# Designing a nanobody against RusA

The target is the crossover junction endodeoxyribonuclease RusA: MSMVYFFVPGKVQGKARPRFSSRSGTVYTPGKTKSYERQIAEAYEAQHGPCFEGAVMVVIEAVFPIPKSWPRAKKAEALAGKLPPGKPDIDNILKVVLDGLNGIAYEDDKQVVLTQCKKVYADTTRPAGLYVHVIHLDSPHE

The starting nanobody, numbered sequentially along its chain: QVQLVESGGGLVQAEGSLRLSCLVSGDSGITVEMGWYRQAPGKQREFVARILLDLFIGYADSVRGRFTISKDNSKKTLYLQMGSLQPEDTAVYYCRLVSWGEYWGQGTQVTVSS

The two are predicted to dock like this:
């Protein structure tokens, strides 16, 4: 299998910044981020995705719900791509996905040689959530 | 939502050429792959050529140097230019698009006579 596609339903989350614990003297990641990273890993594993060797690409589309309370004109701007989705920031979305797949889709995220990450509002054709492709560049048919 | 329609297949003599087309309609989000696959009688479907993210072109070893994949985004059309055709290229050729999911066309028959 040279490509794995998966979907994580629910509100898109980003990587929480690591925290330093003065009590234990260690760096830790807040529990909310750990839970989302686990959801990402589980969604990949549910597709029977391998741990790829060599170069991979990761393509991400973060799909945000359009609030029902918005005026029609504002909803139209969101659908046209003229109104950016709010938090989480795109760099935090990329980070949480790459970290969630580390040791799962690849042994080390240095294997990721290309990414695309896009934030959009949901239209009527698909649910809001996180859409991810993991693509192996070193195909065996070379 | 996404529909793929292949055309351009037919009967051609060995060493001949054909150009396959795949018209894409509908919305699909980020297009990850557009590619060509083929299935000969009694064989499994096999990879022929693909374009990943409009950046990376790959070919099966059996067609490298003879086939050329390309696309025209303004016409929403994927092409496969097939040259130096051999009887072993006889197959049903399928267009594939990967985005939110995997989409296939109906296939177009290519028959290469000796």
């Amino acid at each position: 299998m040279s490509m794995v596609y998966f979907f994580v339903p629910g509100k898109v989350q980003g990587k929480a910044r690591p925290r330093f614990s003065s009590r234990s003297g260690t760096v830790y990641t807040p529990g909310k981020t750990k839970s989302y990273e686990r959801q990402i890993a589980e969604a990949y594993e549910a597709q029977h995705g391998p741990c790829f060797e060599g170069a991979v690409m990761v393509v991400i589309e973060a799909v945000f719900p359009i609030p029902k309370s918005w005026p029609r004109a504002k909803k139209a701007e969101a659908l046209a791509g003229k109104l950016p989705p709010g938090k989480p920031d795109i760099d935090n979305i990329l980070k949480v996905v790459l970290d969630g797949l580390n040791g799962i889709a690849y042994e080390d995220d240095k294997q990721v040689v290309l990414t695309q990450c896009k934030k959009v509002y949901a239209d009527t054709t698909r649910p809001a959530g996180l859409y991810v492709h993991v693509i192996h560049l070193d195909s065996p048919h070379e | 939502q996404v529909q793929l329609v292949e055309s351009g297949g037919g009967l051609v003599q060995a060493e001949g050429s054909l150009r396959l087309s795949c018209l894409v309609s509908g919305d699909s989000g980020i297009t990850v792959e557009m590619g060509w696959y083929r299935q000969a009688p009694g064989k499994q479907r096999e990879f022929v050529a693909r374009i990943l993210l409009d950046l990376f072109i790959g070919y099966a070893d059996s067609v490298r140097g003879r086939f050329t994949i390309s696309k025209d985004n303004s016409k929403k059309t994927l092409y496969l230019q097939m040259g130096s055709l051999q009887p072993e290229d006889t197959a049903v050729y399928y267009c594939r698009l990967v985005s939110w999911g995997e989409y296939w066309g109906q296939g177009t028959q290519v028959t290469v006579s000796s």

All structures and binding outcomes here are computational predictions, not experimental measurements.

## Design 1: S to T at position 28, E to D at position 102

What do these replacements in the binder's CDR1 and CDR3 do?

Result: The design ranks level with its parent, the starting nanobody, and is set aside. Neither position holds a steady target contact before or after, though binder V98 leaves target M3.

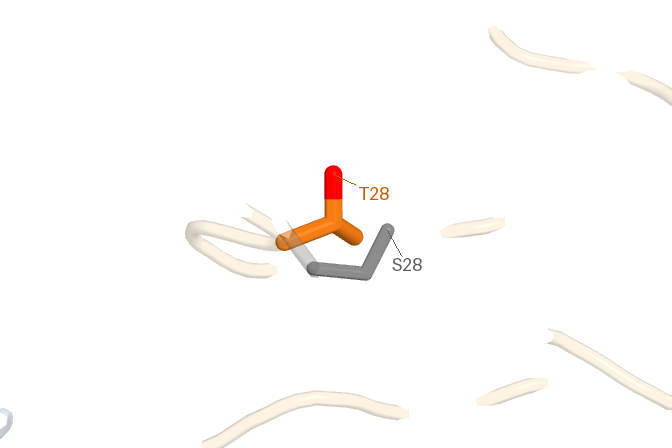
S to T at position 28, with no target residue near enough to draw; close-ups show old side chains gray, new ones orange and target residues blue. Only one of the repeated predictions is pictured each time, with dashes for its possible hydrogen bonds; the text goes by what most predictions agree on, which may be fewer bonds.

## Design 2: V to F at position 32, L to G at position 55, V to Y at position 98

How do two added rings and a glycine fare?

Result: The design ranks far worse and cannot be placed reliably. In the parent, V32 sits against target M3, V59, H133 and I135, V98 meets M3, and L55 grazes L114. The rings may crowd this surface, but no replacement is tested alone.

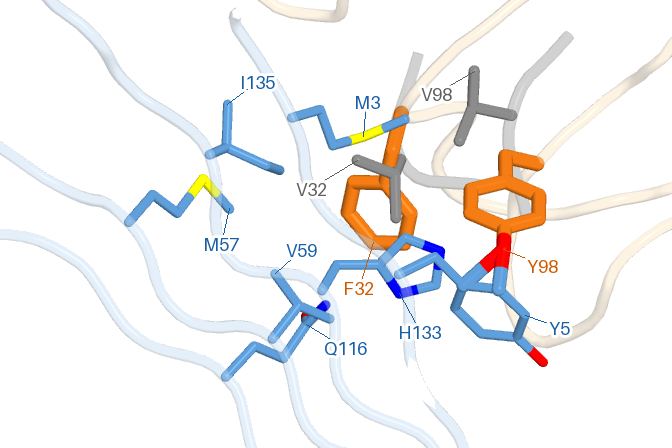
V to F at position 32 and V to Y at position 98, with target M3, V59, H133 and I135.

## Design 3: S to T at position 28, I to M at position 57, W to P at position 100

What follows from changing all three loops?

Result: The modelled interface improves, and this design becomes the parent. W100 lay against target Y5, E61, R126 and Y131, with a backbone hydrogen bond to Y5. Proline gives up that bond and rests on Y5 and H133. Binder T28 brushes target R126, while binder M57 has no steady contact.

Elsewhere, binder D27 gains a salt bridge to target R126 and L55 settles against target L114. These gains may outweigh lost contacts at binder V32, V98 and S99, but no single replacement can be credited.

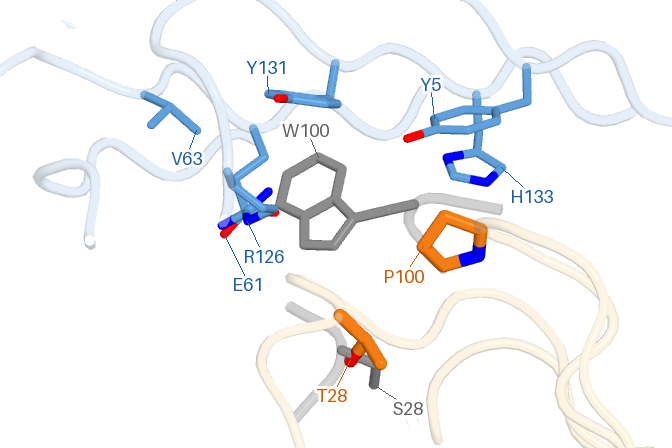
W to P at position 100 and S to T at position 28, with target Y5, R126, Y131 and H133.

## Design 4: S to N at position 99, P to M at position 100

What happens with longer side chains in CDR3?

Result: Predicted binding diminishes sharply, and the pose is uncertain. The parent's S99 hydrogen-bonds to target H133, while P100 contacts Y5 and H133. Either replacement could disturb this arrangement.

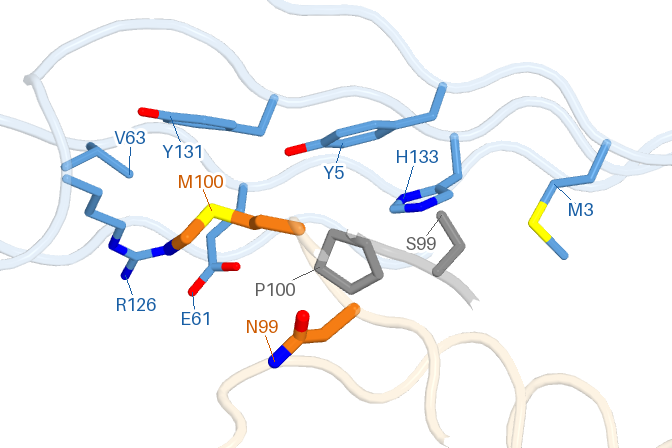
S to N at position 99 and P to M at position 100, with target Y5 and H133.

## Design 5: I to V at position 30

What difference does one carbon make in CDR1?

Result: The design underperforms badly in silico. I30 reaches target V59, E61 and K118. Valine keeps the contact and backbone hydrogen bond with E61 but loses the other two, suggesting that isoleucine's extra nonpolar reach matters.

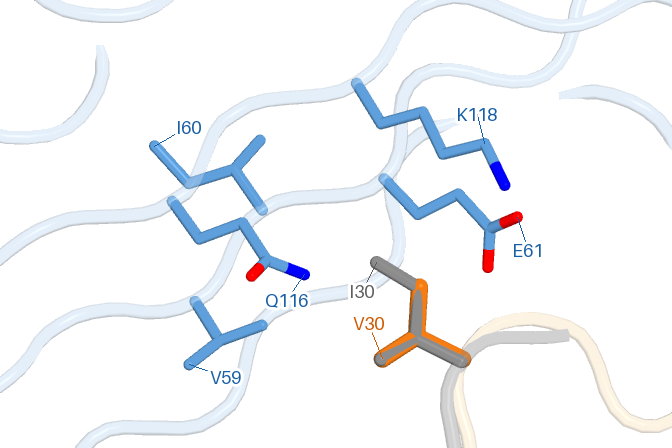
I to V at position 30, with target V59, E61 and K118.

## Design 6: T to D at position 28, P to Y at position 100

How does an acid pair with an aromatic ring?

Result: The ranking is far worse, with no dependable pose. T28 only skims target R126, and any attraction between aspartate and that arginine is evidently not enough. Tyrosine may disrupt the fit P100 has against target Y5 and H133, though the two effects are inseparable.

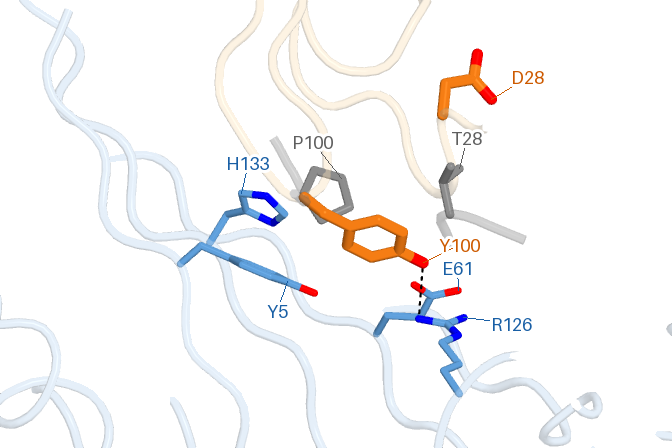
T to D at position 28 and P to Y at position 100, with target Y5, R126 and H133.

## Design 7: E to L at position 33, M to L at position 34, M to I at position 57

What do three branched, nonpolar side chains bring?

Result: The modelled interface deteriorates greatly. Binder position 33 shifts from target M3 to M1, while 34 and 57 still lack steady contacts. Binder V98 and S99 regain earlier interactions, but D27 loses target R126 and L55 loses L114. The responsible replacement is unclear.

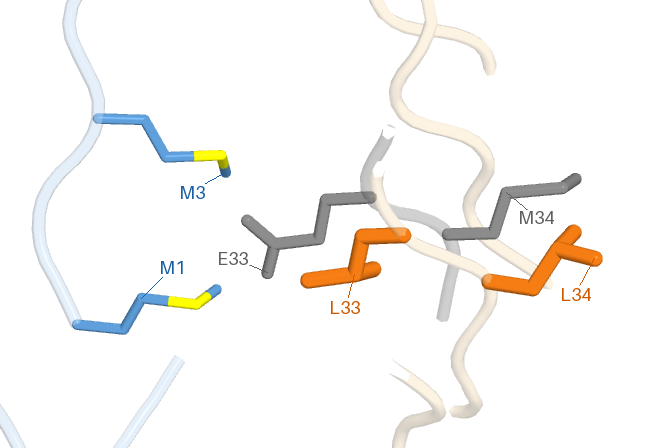
E to L at position 33 and M to L at position 34, with target M1 and M3.

## Design 8: L to Y at position 53

How does tyrosine compare with leucine in CDR2?

Result: It ranks far worse, leaving the binder's placement in doubt. L53 nestles against target M57, V59 and Q116. A rigid ring with a polar tip probably fits this largely nonpolar patch poorly.

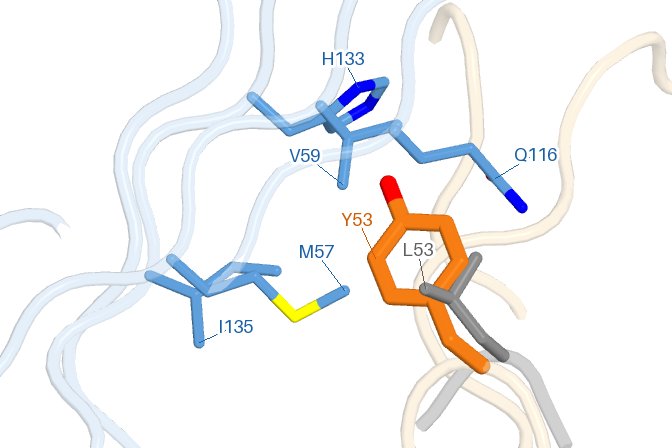
L to Y at position 53, with target M57, V59 and Q116.

## Design 9: G to A at position 29

What does an added methyl group do in CDR1?

Result: It is predicted to diminish binding greatly, and no trustworthy pose emerges. G29 makes only glancing contact with target E61 and R126. The loop may need a backbone shape that glycine allows, or lack room for a side chain.

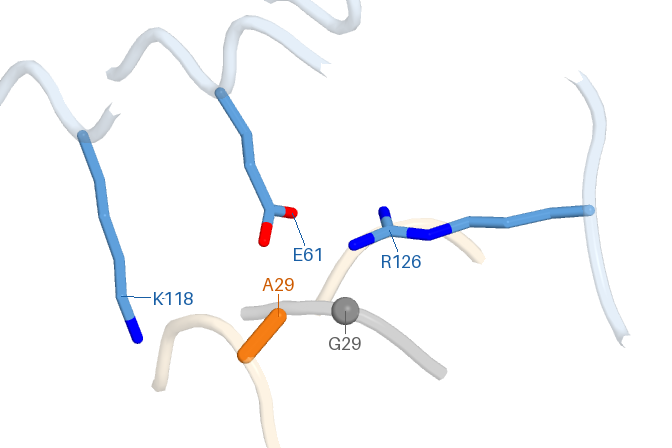
G to A at position 29, with target E61 and R126.

## Design 10: G to K at position 58, E to D at position 102

What comes of adding a lysine and shortening an acid?

Result: The design outperforms the parent in silico and takes its place. Neither position contacts the target steadily, before or after, so contacts do not explain the gain. D102 also appeared in the neutral design 1, which hints at K58 without isolating it.

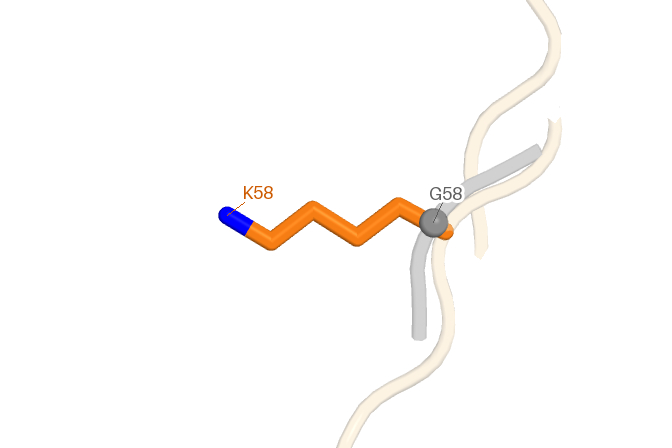
G to K at position 58, with no target residue near enough to draw.

## Design 11: T to S at position 28, G to R at position 29, L to N at position 52

How do more polar residues fare in CDR1 and CDR2?

Result: They rank far worse, and the pose is unresolved. In the parent, T28 and G29 lie at the edge of target R126, and L52 leans on target M57. Losing glycine could be enough, given design 9, but asparagine may also suit the methionine poorly.

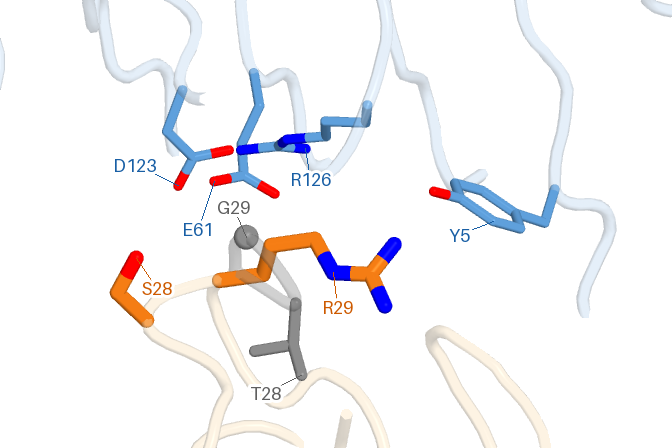
T to S at position 28 and G to R at position 29, with target E61 and R126.

## Design 12: M to I at position 57, P to W at position 100

What happens when two starting residues return?

Result: The design ranks worse. W100 restores the backbone hydrogen bond to target Y5 and meets R126 and Y131, in place of proline's contacts with Y5 and H133. Binder V32 and S99 also recover interactions, but the D27 salt bridge and L55's contact with target L114 disappear. Design 7 shares those losses and I57, so binder position 57 may act indirectly, despite having no steady contact.

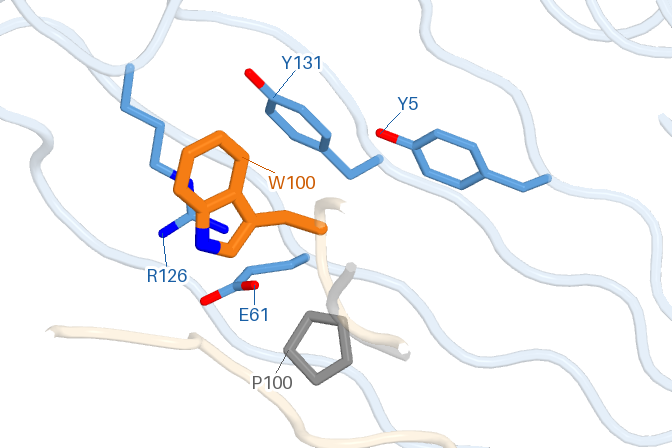
P to W at position 100, the old binder laid onto the new pose, with target Y5, R126 and Y131.

## Design 13: S to E at position 99

What does a negative charge do in CDR3?

Result: The design falls far below the parent in silico and has no reliable placement. Glutamate may be too long to reproduce serine's hydrogen bond to target H133, which could also apply to asparagine in design 4.

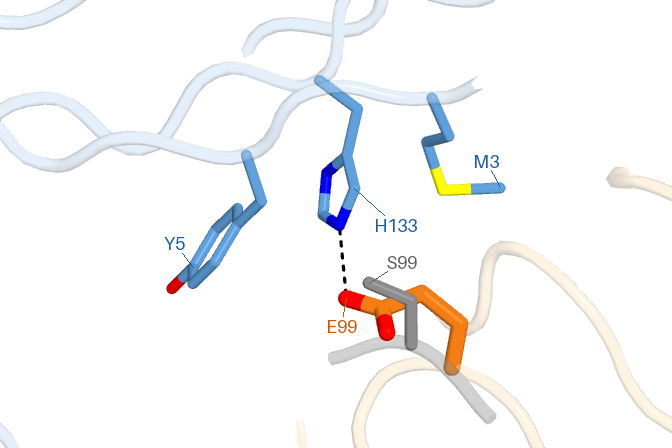
S to E at position 99, with target M3, Y5 and H133.

## Design 14: L to V at position 53, F to R at position 56

How does CDR2 respond to a shorter side chain and a positive charge?

Result: The modelled interface deteriorates markedly. V53 keeps target M57 but loses V59. F56 contacted target L114, H141 and E142, whereas arginine meets only L137. Binder L52 and L55 lose their partners too, and new contacts at V32 and D54 apparently fail to compensate. Reduced nonpolar packing is a plausible cause, through either replacement.

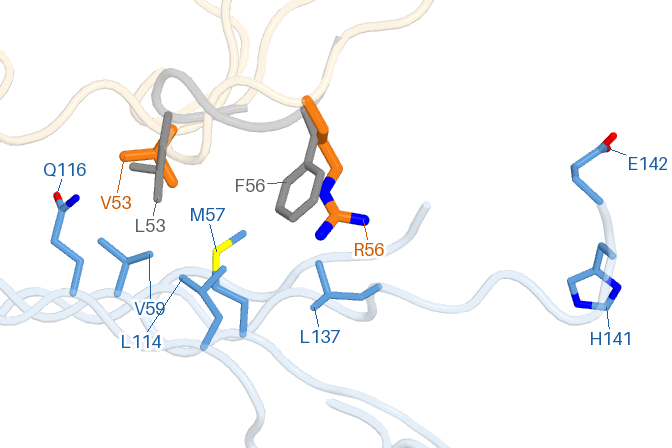
L to V at position 53 and F to R at position 56, with target M57, V59, L114 and L137.

## Design 15: E to L at position 33

What does this CDR1 replacement do alone?

Result: It is predicted to boost binding and is kept. Both side chains contact target M3, but leucine probably suits the nonpolar methionine better than a charged glutamate does. The gain comes although binder V32 loses target V59. It suggests that design 7 suffered from its other replacements, though the parent differed.

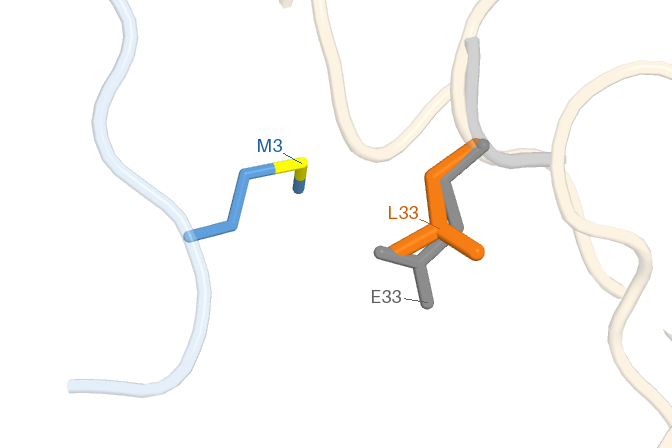
E to L at position 33, with target M3.

## The final design

Design 15 is the best overall: QVQLVESGGGLVQAEGSLRLSCLVSGDTGITVLMGWYRQAPGKQREFVARILLDLFMKYADSVRGRFTISKDNSKKTLYLQMGSLQPEDTAVYYCRLVSPGDYWGQGTQVTVSS

It carries T28, L33, M57, K58, P100 and D102, ranks far better than the start, and has a confidently predicted interface.

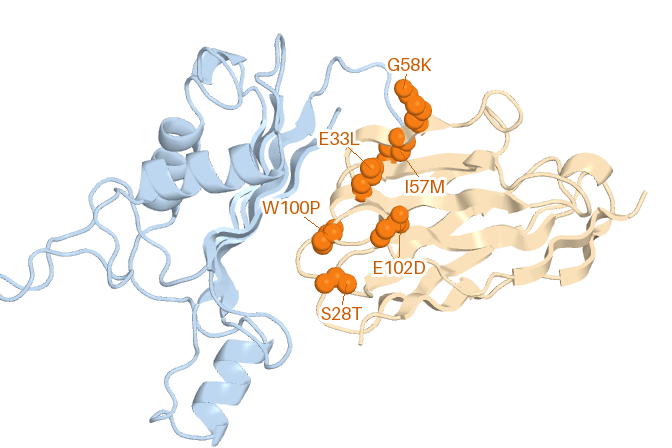
The final complex, with the target pale blue, the binder pale orange and side chains that differ from the start as orange spheres.

## What RusA wants from a binder

The predictions favor nonpolar side chains of well-matched size against the target's strands. Binder I30 reaches V59, E61 and K118, and its backbone hydrogen-bonds to E61. Binder L33 covers M3, and V32 meets H133. In CDR2, L52 and L53 cover target M57, V59 and I135, while L55 and F56 rest on L114.

Around this core, the favored design has an acid at position 27 for target R126, a small hydrogen-bonding serine at 99 for H133, and proline at 100 against Y5 and H133. At the target's tail, binder F47 and R50 contact E142, and K58 hydrogen-bonds to the H141 backbone in the final model. Proline 100, methionine 57 and lysine 58 each have support only in combination with other replacements.

The clearest changes to avoid, each predicted to be very costly alone, are alanine for G29, valine for I30, tyrosine for L53 and glutamate for S99.